Designing an antibody Fv against the archaeal protein BTN85_0155

The starting design is an antibody Fv set against a mostly helical face of BTN85_0155, a UPF0147 protein from Archaea. The structures and binding effects described here are all inferred by computation, and none has been observed experimentally.

Target: MSDDEKIEECTNILDKIINDNSIPKNIRRAAKNAKNELLSGEGDLTVRATNAISELNEVNDDPNIPIHARTEIWNAISILEGLTVED

Starting design: VH: EVQLVQSGAEVKKPGESLKISCKGSGYNVPYGAIGWVRQMPGKGLEWMGVIIMIFSDTRYSPSFQGQVTISADKSISTAYLQWSSLKASDTAMYYCARLALVLSKGNYSYAMDVWGKGTTVTVSS VL: QSVLTQPPSASGTPGQRVTISCSGSSSNIGSNDVYWYQQLPGTAPKLFIYRNNKRPSGVPDRFSGSKSGTSASLAISGLRSEDEADYYCAAEDSSGNLNVFGTGTKVTVL

Predicted complex (target, then binder):
Amino acid sequence: MSDDEKIEECTNILDKIINDNSIPKNIRRAAKNAKNELLSGEGDLTVRATNAISELNEVNDDPNIPIHARTEIWNAISILEGLTVED
Amino acid sequence: EVQLVQSGAEVKKPGESLKISCKGSGYNVPYGAIGWVRQMPGKGLEWMGVIIMIFSDTRYSPSFQGQVTISADKSISTAYLQWSSLKASDTAMYYCARLALVLSKGNYSYAMDVWGKGTTVTVSS
Amino acid sequence: QSVLTQPPSASGTPGQRVTISCSGSSSNIGSNDVYWYQQLPGTAPKLFIYRNNKRPSGVPDRFSGSKSGTSASLAISGLRSEDEADYYCAAEDSSGNLNVFGTGTKVTVL
């Protein structure tokens, strides 16, 4: 799967979080910020992926994250981690 | 290289406690997930559960819920499997494995792509 | 607990083709990808097939996987003595397991 395809899948996952009103606002905002870092920043993909992970990490200690949101965040971080390393 | 290093073999008596470890290296372990697999002597592989390190989110197979504790220390990239009171039936090989995302369009699953060498636990009176 | 059913053993001579079946249900194989693991005697399992029919780097192309409905199959063509091992299928299921293993098949090279 190409980097562009990975970016597309990651943004699809983040959109699931952003658009799910059962997920608390702070978590949806972190997903939106991560998506913005991944898509809208100029610069190296590795840096954009690292910044996106940092945005998600701001809420990862929140005990109120619903279990389905934890799964989606884990999927997103797994993709982003793959984008931060050389092939 | 990606590695999972498991703690050494254990010989224990029924009723004793035990905590065995699985230390990952060569990847960003705190963002990953580590699963545990039991293999009783002469038997097949059994899924015990997983810890998603990011959240300390532990998900157990129903057969193992309440029988063991899975935990982690992210600061040292280590997952643990723990018994409060061992039974003779806990005699087995215990493997840890990394769960790696296998991505397809709109479909996500996890493969156990890297395994530890296993920790032999013997519980006998 | 639900498990994936495999034959307990399979055998062949060097050069032959051996197939291993894996039978599940709509709640596991029918809905989820199938994985295969090789366990050589005295060693940890190793991922051999992922997503039904794909091989990780380093797995010979004489190993192939397939899935149809609620069943899967691993085929070993050109059987070699180093293929003597236990083989396990695996899939996620709906009963709360992120993974369910098959019962295992011991492949013997005669």

Numbering runs sequentially along each chain, without an antibody numbering scheme. The heavy chain makes all the steady contacts at first. Its Ala33, Ile52, Ile54 and Tyr110 gather around target Trp74, with Tyr31 against target Ile53 and Ile77, Phe55 against target Ile65 and Ile73, and Asp57 in a salt bridge with target Arg70. CDR-H3 reaches across to target Glu9 and Ile79. Each design is made from the best one so far, the baseline, and compared with it.

After heavy-chain R59K/L103H/G106N/Y108S, the binder likely binds far more loosely. In the baseline, Arg59 hydrogen-bonds to target Thr71, Leu103 lies against target Ile79 and the N-terminal region, and the Gly106 backbone and Tyr108 both bond to target Glu9. The variant has no reliable pose, so the loss cannot be traced to any one of the four.

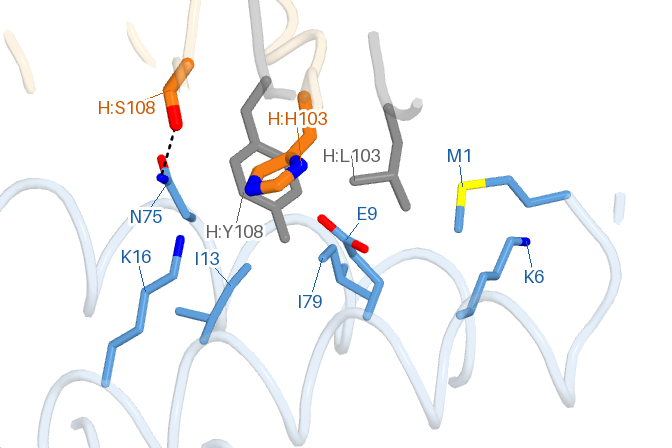
Heavy-chain L103H and Y108S near target Glu9, Ile13 and Ile79, with old side chains gray, new ones orange and target residues blue. Dashes in these pictures mark polar contacts in a single prediction; only those that persist from model to model count as bonds in the text.

The complex with the light-chain N97F variant is predicted to be tighter than the baseline. Asn97 has no steady contact, whereas phenylalanine reaches target Thr71 and Trp74, probably covering nonpolar surface that the small amide cannot. Heavy-chain Tyr31 also gains a backbone hydrogen bond to that tryptophan. This design becomes the baseline.

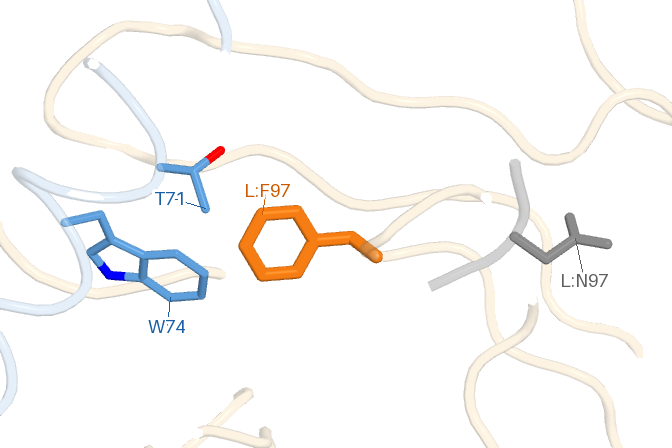
Light-chain N97F beside target Thr71 and Trp74, with the old binder laid onto the new pose.

If heavy-chain Y31L/K105P and light-chain F97G are applied, predicted binding stays about flat. Leu31 keeps the packing on target Ile53, Ile77 and Glu81 but loses the hydrogen bonds, Pro105 rests on target Met1, and the Phe97 contacts vanish. Heavy-chain Leu99 now meets target Trp74 and heavy-chain Tyr110 bonds to target Ser78, which may compensate. The baseline stays.

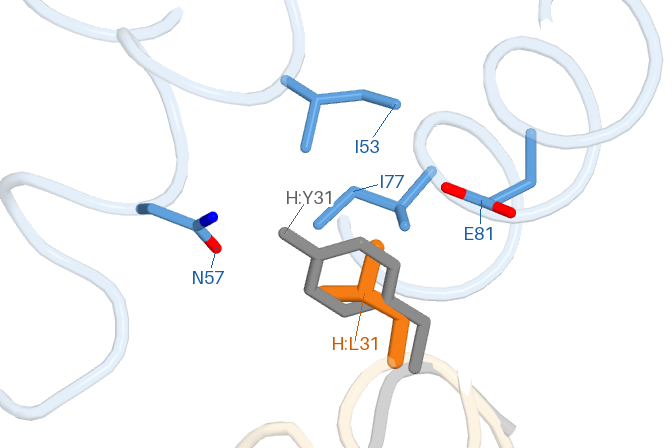
Heavy-chain Y31L with target Ile53, Asn57, Ile77 and Glu81.

With heavy-chain A33P/L99F/L103V/Y108R, the binder likely binds much more weakly, and the model cannot place it with confidence. Ala33 and Leu99 sit by target Trp74, where proline or a larger ring may not fit, while Leu103 and Tyr108 cover target Ile79 and Ile13 respectively. Any of these changes could be responsible.

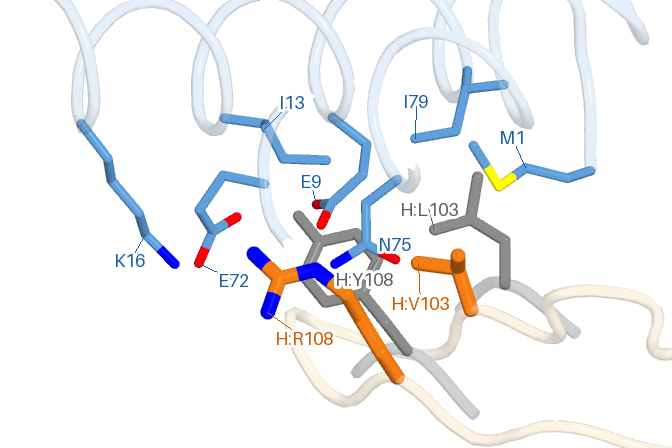
Heavy-chain Y108R and L103V near target Glu9, Ile13 and Ile79.

The heavy-chain N28D/Y31N/D57I/G106D variant is expected to form a far looser complex than the baseline. Its pose is uncertain, but charge offers a plausible reason. The new aspartates replace residues that hydrogen-bond to target Glu81 and Glu9, and Ile57 cannot make the salt bridge to target Arg70. Asn31 also offers less nonpolar surface than tyrosine.

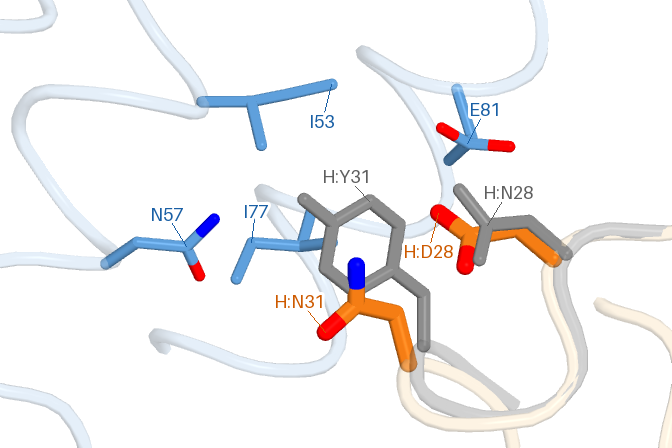
Heavy-chain Y31N and N28D near target Ile53, Ile77 and Glu81, with the variant laid onto the earlier design's pose.

If heavy-chain L103S is made alone, predicted binding goes down. Leucine touches target Met1, Lys6, Glu9 and Ile79, while serine only grazes Met1. Heavy-chain Tyr110 gains a bond to target Ser78, but heavy-chain Tyr31 loses its backbone bond to target Trp74. In this setting the leucine's packing seems worth having.

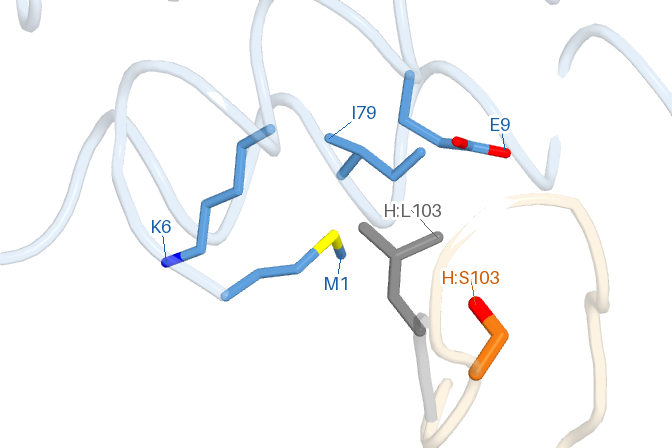
Heavy-chain L103S with target Met1, Lys6, Glu9 and Ile79.

After heavy-chain G32S/I54L and light-chain F97G, binding is likely much weaker. Ser32, like the glycine, hardly reaches target Trp74. Leu54 keeps target Asn60 but lets go of Trp74 and Ile77, and Gly97 gives up the light-chain contact. Uncovering the tryptophan from both chains may be the cost, though the mutations are not separated.

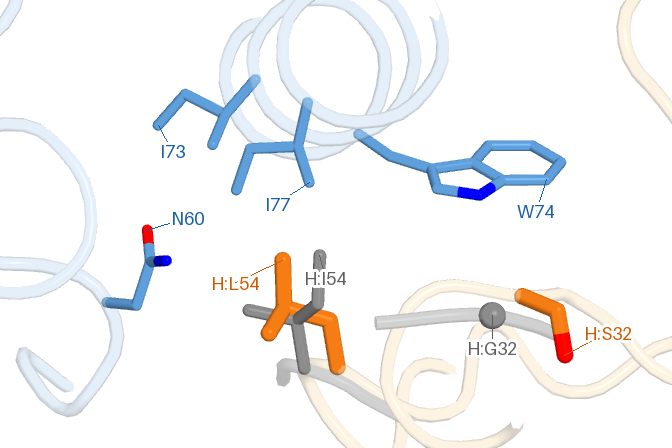
Heavy-chain I54L and G32S near target Asn60, Trp74 and Ile77.

The complex with heavy-chain Y31L alone is predicted to be about as tight as the baseline. Leucine still packs on target Ile77 and Glu81, although the Ile53 contact and both of the tyrosine's hydrogen bonds go, as does the bond from heavy-chain Asn28 to target Glu81. Nonpolar bulk appears to be enough here, but the mutation is not kept.

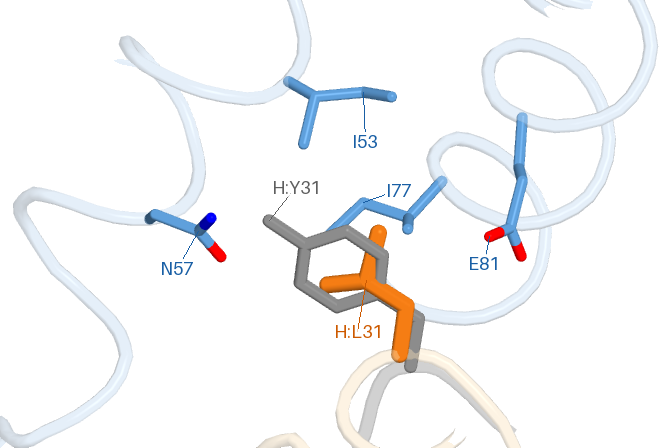
Heavy-chain Y31L on its own, with target Ile53, Asn57, Ile77 and Glu81.

If heavy-chain G32Y is introduced, binding is expected to fall. Where glycine just brushes target Trp74, the tyrosine lies against target Glu81, and heavy-chain Ile54 loses target Trp74 and Ile77. The ring may be nudging the neighboring loop out of place.

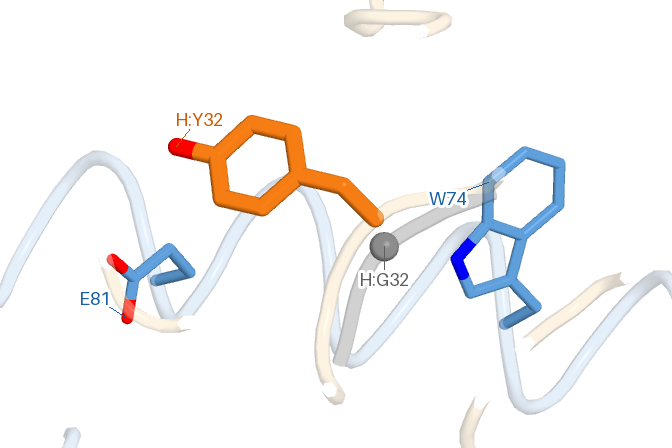
Heavy-chain G32Y with target Trp74 and Glu81.

After heavy-chain A33L/I52P/Y110W and light-chain F97G, the binder likely binds far more loosely. All four original residues touch target Trp74, and Tyr110 also hydrogen-bonds to target Asn75. No dependable pose emerges, which suggests that the pocket around the tryptophan does not tolerate this much reshaping at once.

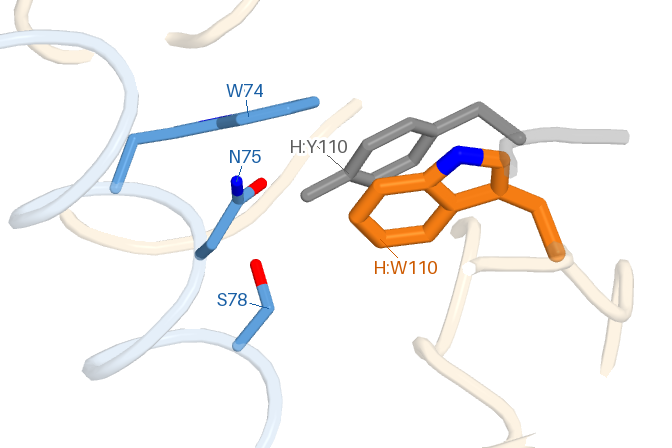
Heavy-chain Y110W with target Trp74, Asn75 and Ser78.

The heavy-chain Y31L/I52L/L103S/K105R variant is predicted to form a tighter complex than the baseline. Leu31 retains the backbone bond to target Trp74, and Leu52 packs on that residue as isoleucine did. Ser103 has no steady contact, and Arg105 only skims target Met1 and Glu9. Heavy-chain Ile54 trades target Trp74 and Ile77 for Asn57, while heavy-chain Tyr108 gains packing on target Glu9.

These contacts do not readily explain the gain. Since Y31L alone is neutral and L103S alone is unfavorable, the benefit presumably comes from I52L, K105R or the combination. All four are carried forward.

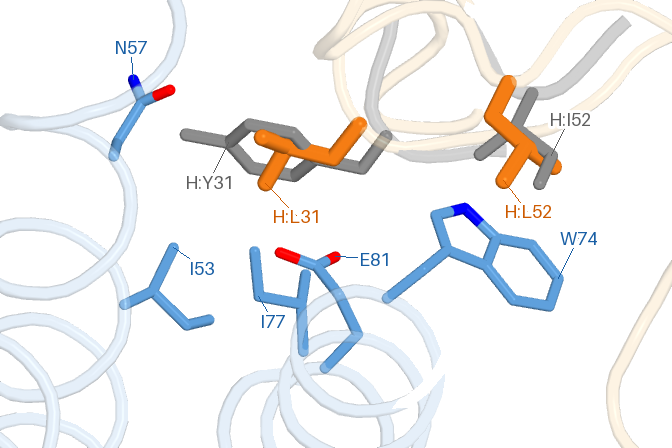
Heavy-chain Y31L and I52L near target Ile53, Trp74, Ile77 and Glu81.

If heavy-chain L99I and light-chain S94G/G96P are applied, predicted binding goes up. Ile99 remains at the fringe of target Trp74, and position 94 still makes no steady contact. Pro96 adds packing on target Thr71 and may stiffen CDR-L3, and heavy-chain Tyr110 now packs on target Asn75. No single mutation can take the credit. This is the new baseline, and in its model heavy-chain Arg105 forms salt bridges with target Glu5 and Glu8.

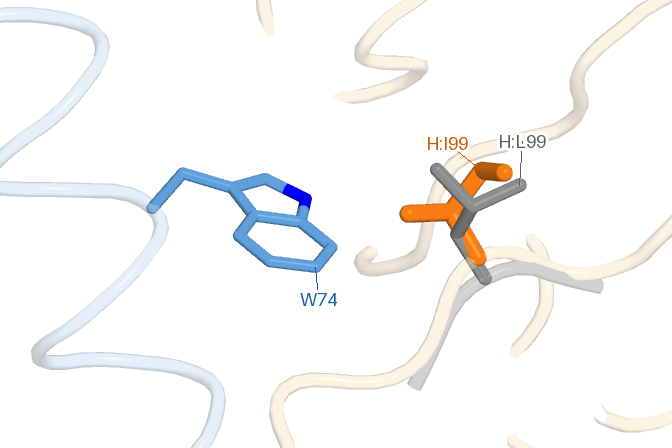
Heavy-chain L99I beside target Trp74.

With heavy-chain G32S/L52I/R105P, the binder likely binds more loosely. Pro105 cannot make those salt bridges, and Ser32 lacks the backbone bond that Gly32 now makes to target Trp74. Ile52 still packs on the tryptophan, and heavy-chain Ile54 returns to it from target Asn57. The lost polar contacts are a reasonable suspect.

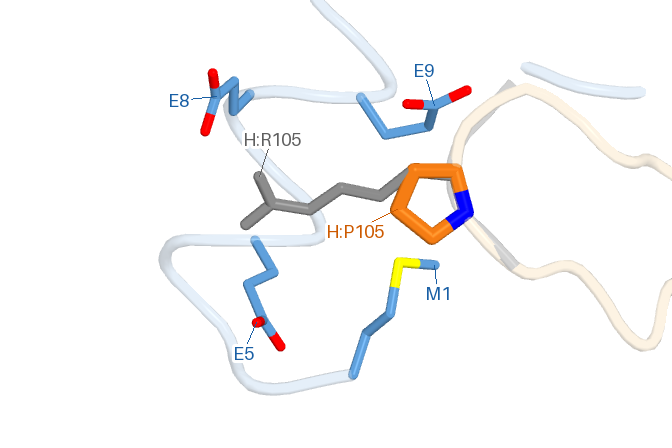
Heavy-chain R105P with target Met1, Glu5, Glu8 and Glu9.

The complex with heavy-chain L31I/L52A/F55R/R105S is expected to be much weaker than the baseline, and its pose is unresolved. Arg55 would put a charge where phenylalanine covers target Ile65 and Ile73, close to the positive Arg70. Ala52 would offer less to target Trp74, and Ser105 cannot form salt bridges.

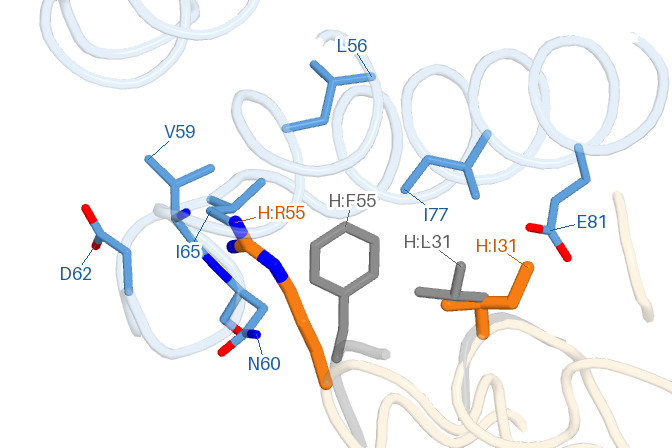
Heavy-chain F55R and L31I near target Asn60, Ile65, Ile77 and Glu81, with the variant laid onto the earlier design's pose.

If heavy-chain L31I/L52V/F55Y/L101Y is applied, predicted binding drops sharply. Tyr55 and Tyr101 add hydrogen bonds to target Asn60 and Glu9 respectively, and Val52 still touches target Trp74. However, Ile31 loses target Ile53, Tyr55 loses target Ile65, and heavy-chain Gly32, Ile54 and Asp57 each give up a contact. The new bonds apparently do not make up for the poorer fit.

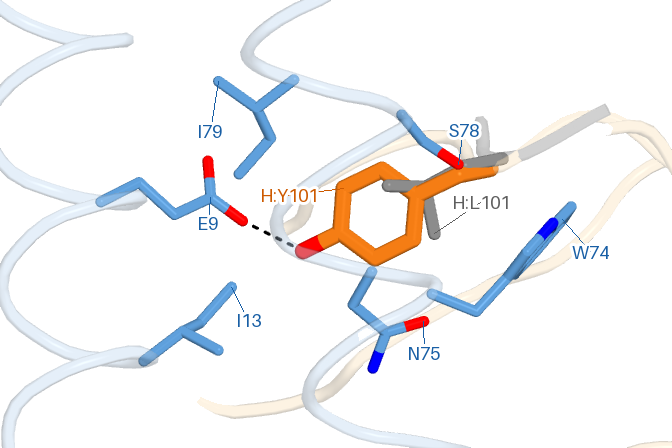
Heavy-chain L101Y with target Glu9, Asn75, Ser78 and Ile79.

After heavy-chain L52F/D57K/L101M/G106N, the binder likely binds much less tightly, with no trustworthy pose to inspect. Lys57 would turn the salt bridge with target Arg70 into a repulsion, and Phe52 may crowd target Trp74. The other two mutations alter residues that contact target Ile79 and Glu9, so the blame may be shared.

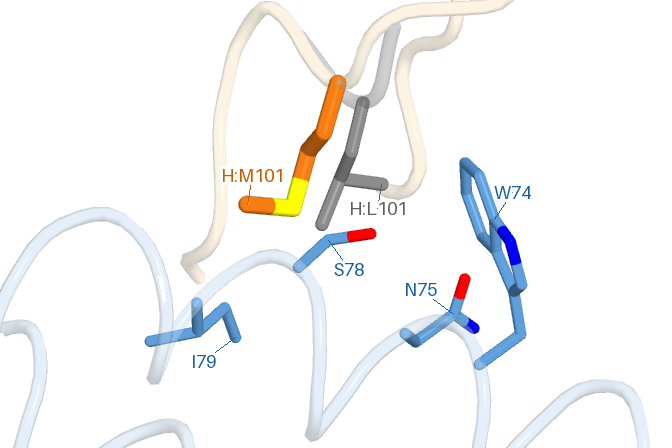
Heavy-chain L101M near target Asn75, Ser78 and Ile79, with the variant laid onto the earlier design's pose.

The best design overall carries heavy-chain Y31L/I52L/L99I/L103S/K105R and light-chain S94G/G96P/N97F. It is predicted to bind far better than the start, and its interface is modelled with confidence.

Final design: VH: EVQLVQSGAEVKKPGESLKISCKGSGYNVPLGAIGWVRQMPGKGLEWMGVILMIFSDTRYSPSFQGQVTISADKSISTAYLQWSSLKASDTAMYYCARIALVSSRGNYSYAMDVWGKGTTVTVSS VL: QSVLTQPPSASGTPGQRVTISCSGSSSNIGSNDVYWYQQLPGTAPKLFIYRNNKRPSGVPDRFSGSKSGTSASLAISGLRSEDEADYYCAAEDGSPFLNVFGTGTKVTVL

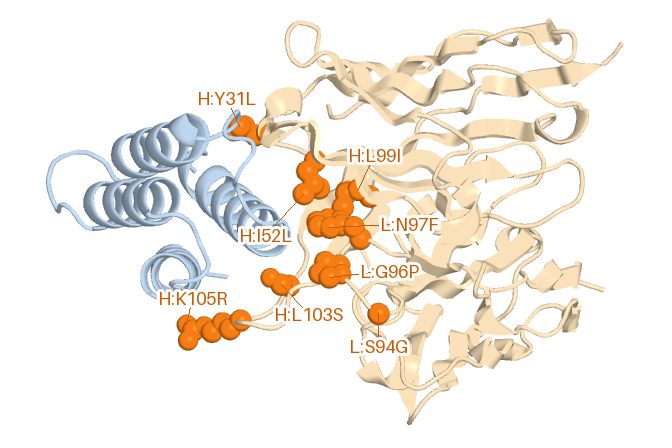
The whole final complex, with the target pale blue, the binder pale orange and side chains that differ from the start as orange spheres.

The predictions favor a close, nonpolar enclosure of target Trp74, built from heavy-chain Ala33, Leu52 and Tyr110 and light-chain Phe97, with heavy-chain Gly32 left small. Phe97 is the only gain isolated to one mutation, though one combination loses it at no net cost. Around this core, the favored heavy chain has leucine at 31 over target Ile53 and Ile77, where tyrosine also serves, phenylalanine at 55 over target Ile65 and Ile73, and leucine at 101 over target Ile79. Light-chain Pro96 covers target Thr71.

At the rim, the predictions favor complementary polar groups: heavy-chain Asp57 against target Arg70, Arg59 bonding to target Thr71, Arg105 against target Glu5 and Glu8, and the Gly106 backbone and Tyr108 bonding to target Glu9. They disfavor a bulky residue at heavy-chain 32 and shrinking heavy-chain Leu103 without other changes. On the weaker evidence of combined mutations, they also disfavor like charges facing each other, wholesale reshaping around the tryptophan, and trading nonpolar packing for extra hydrogen bonds.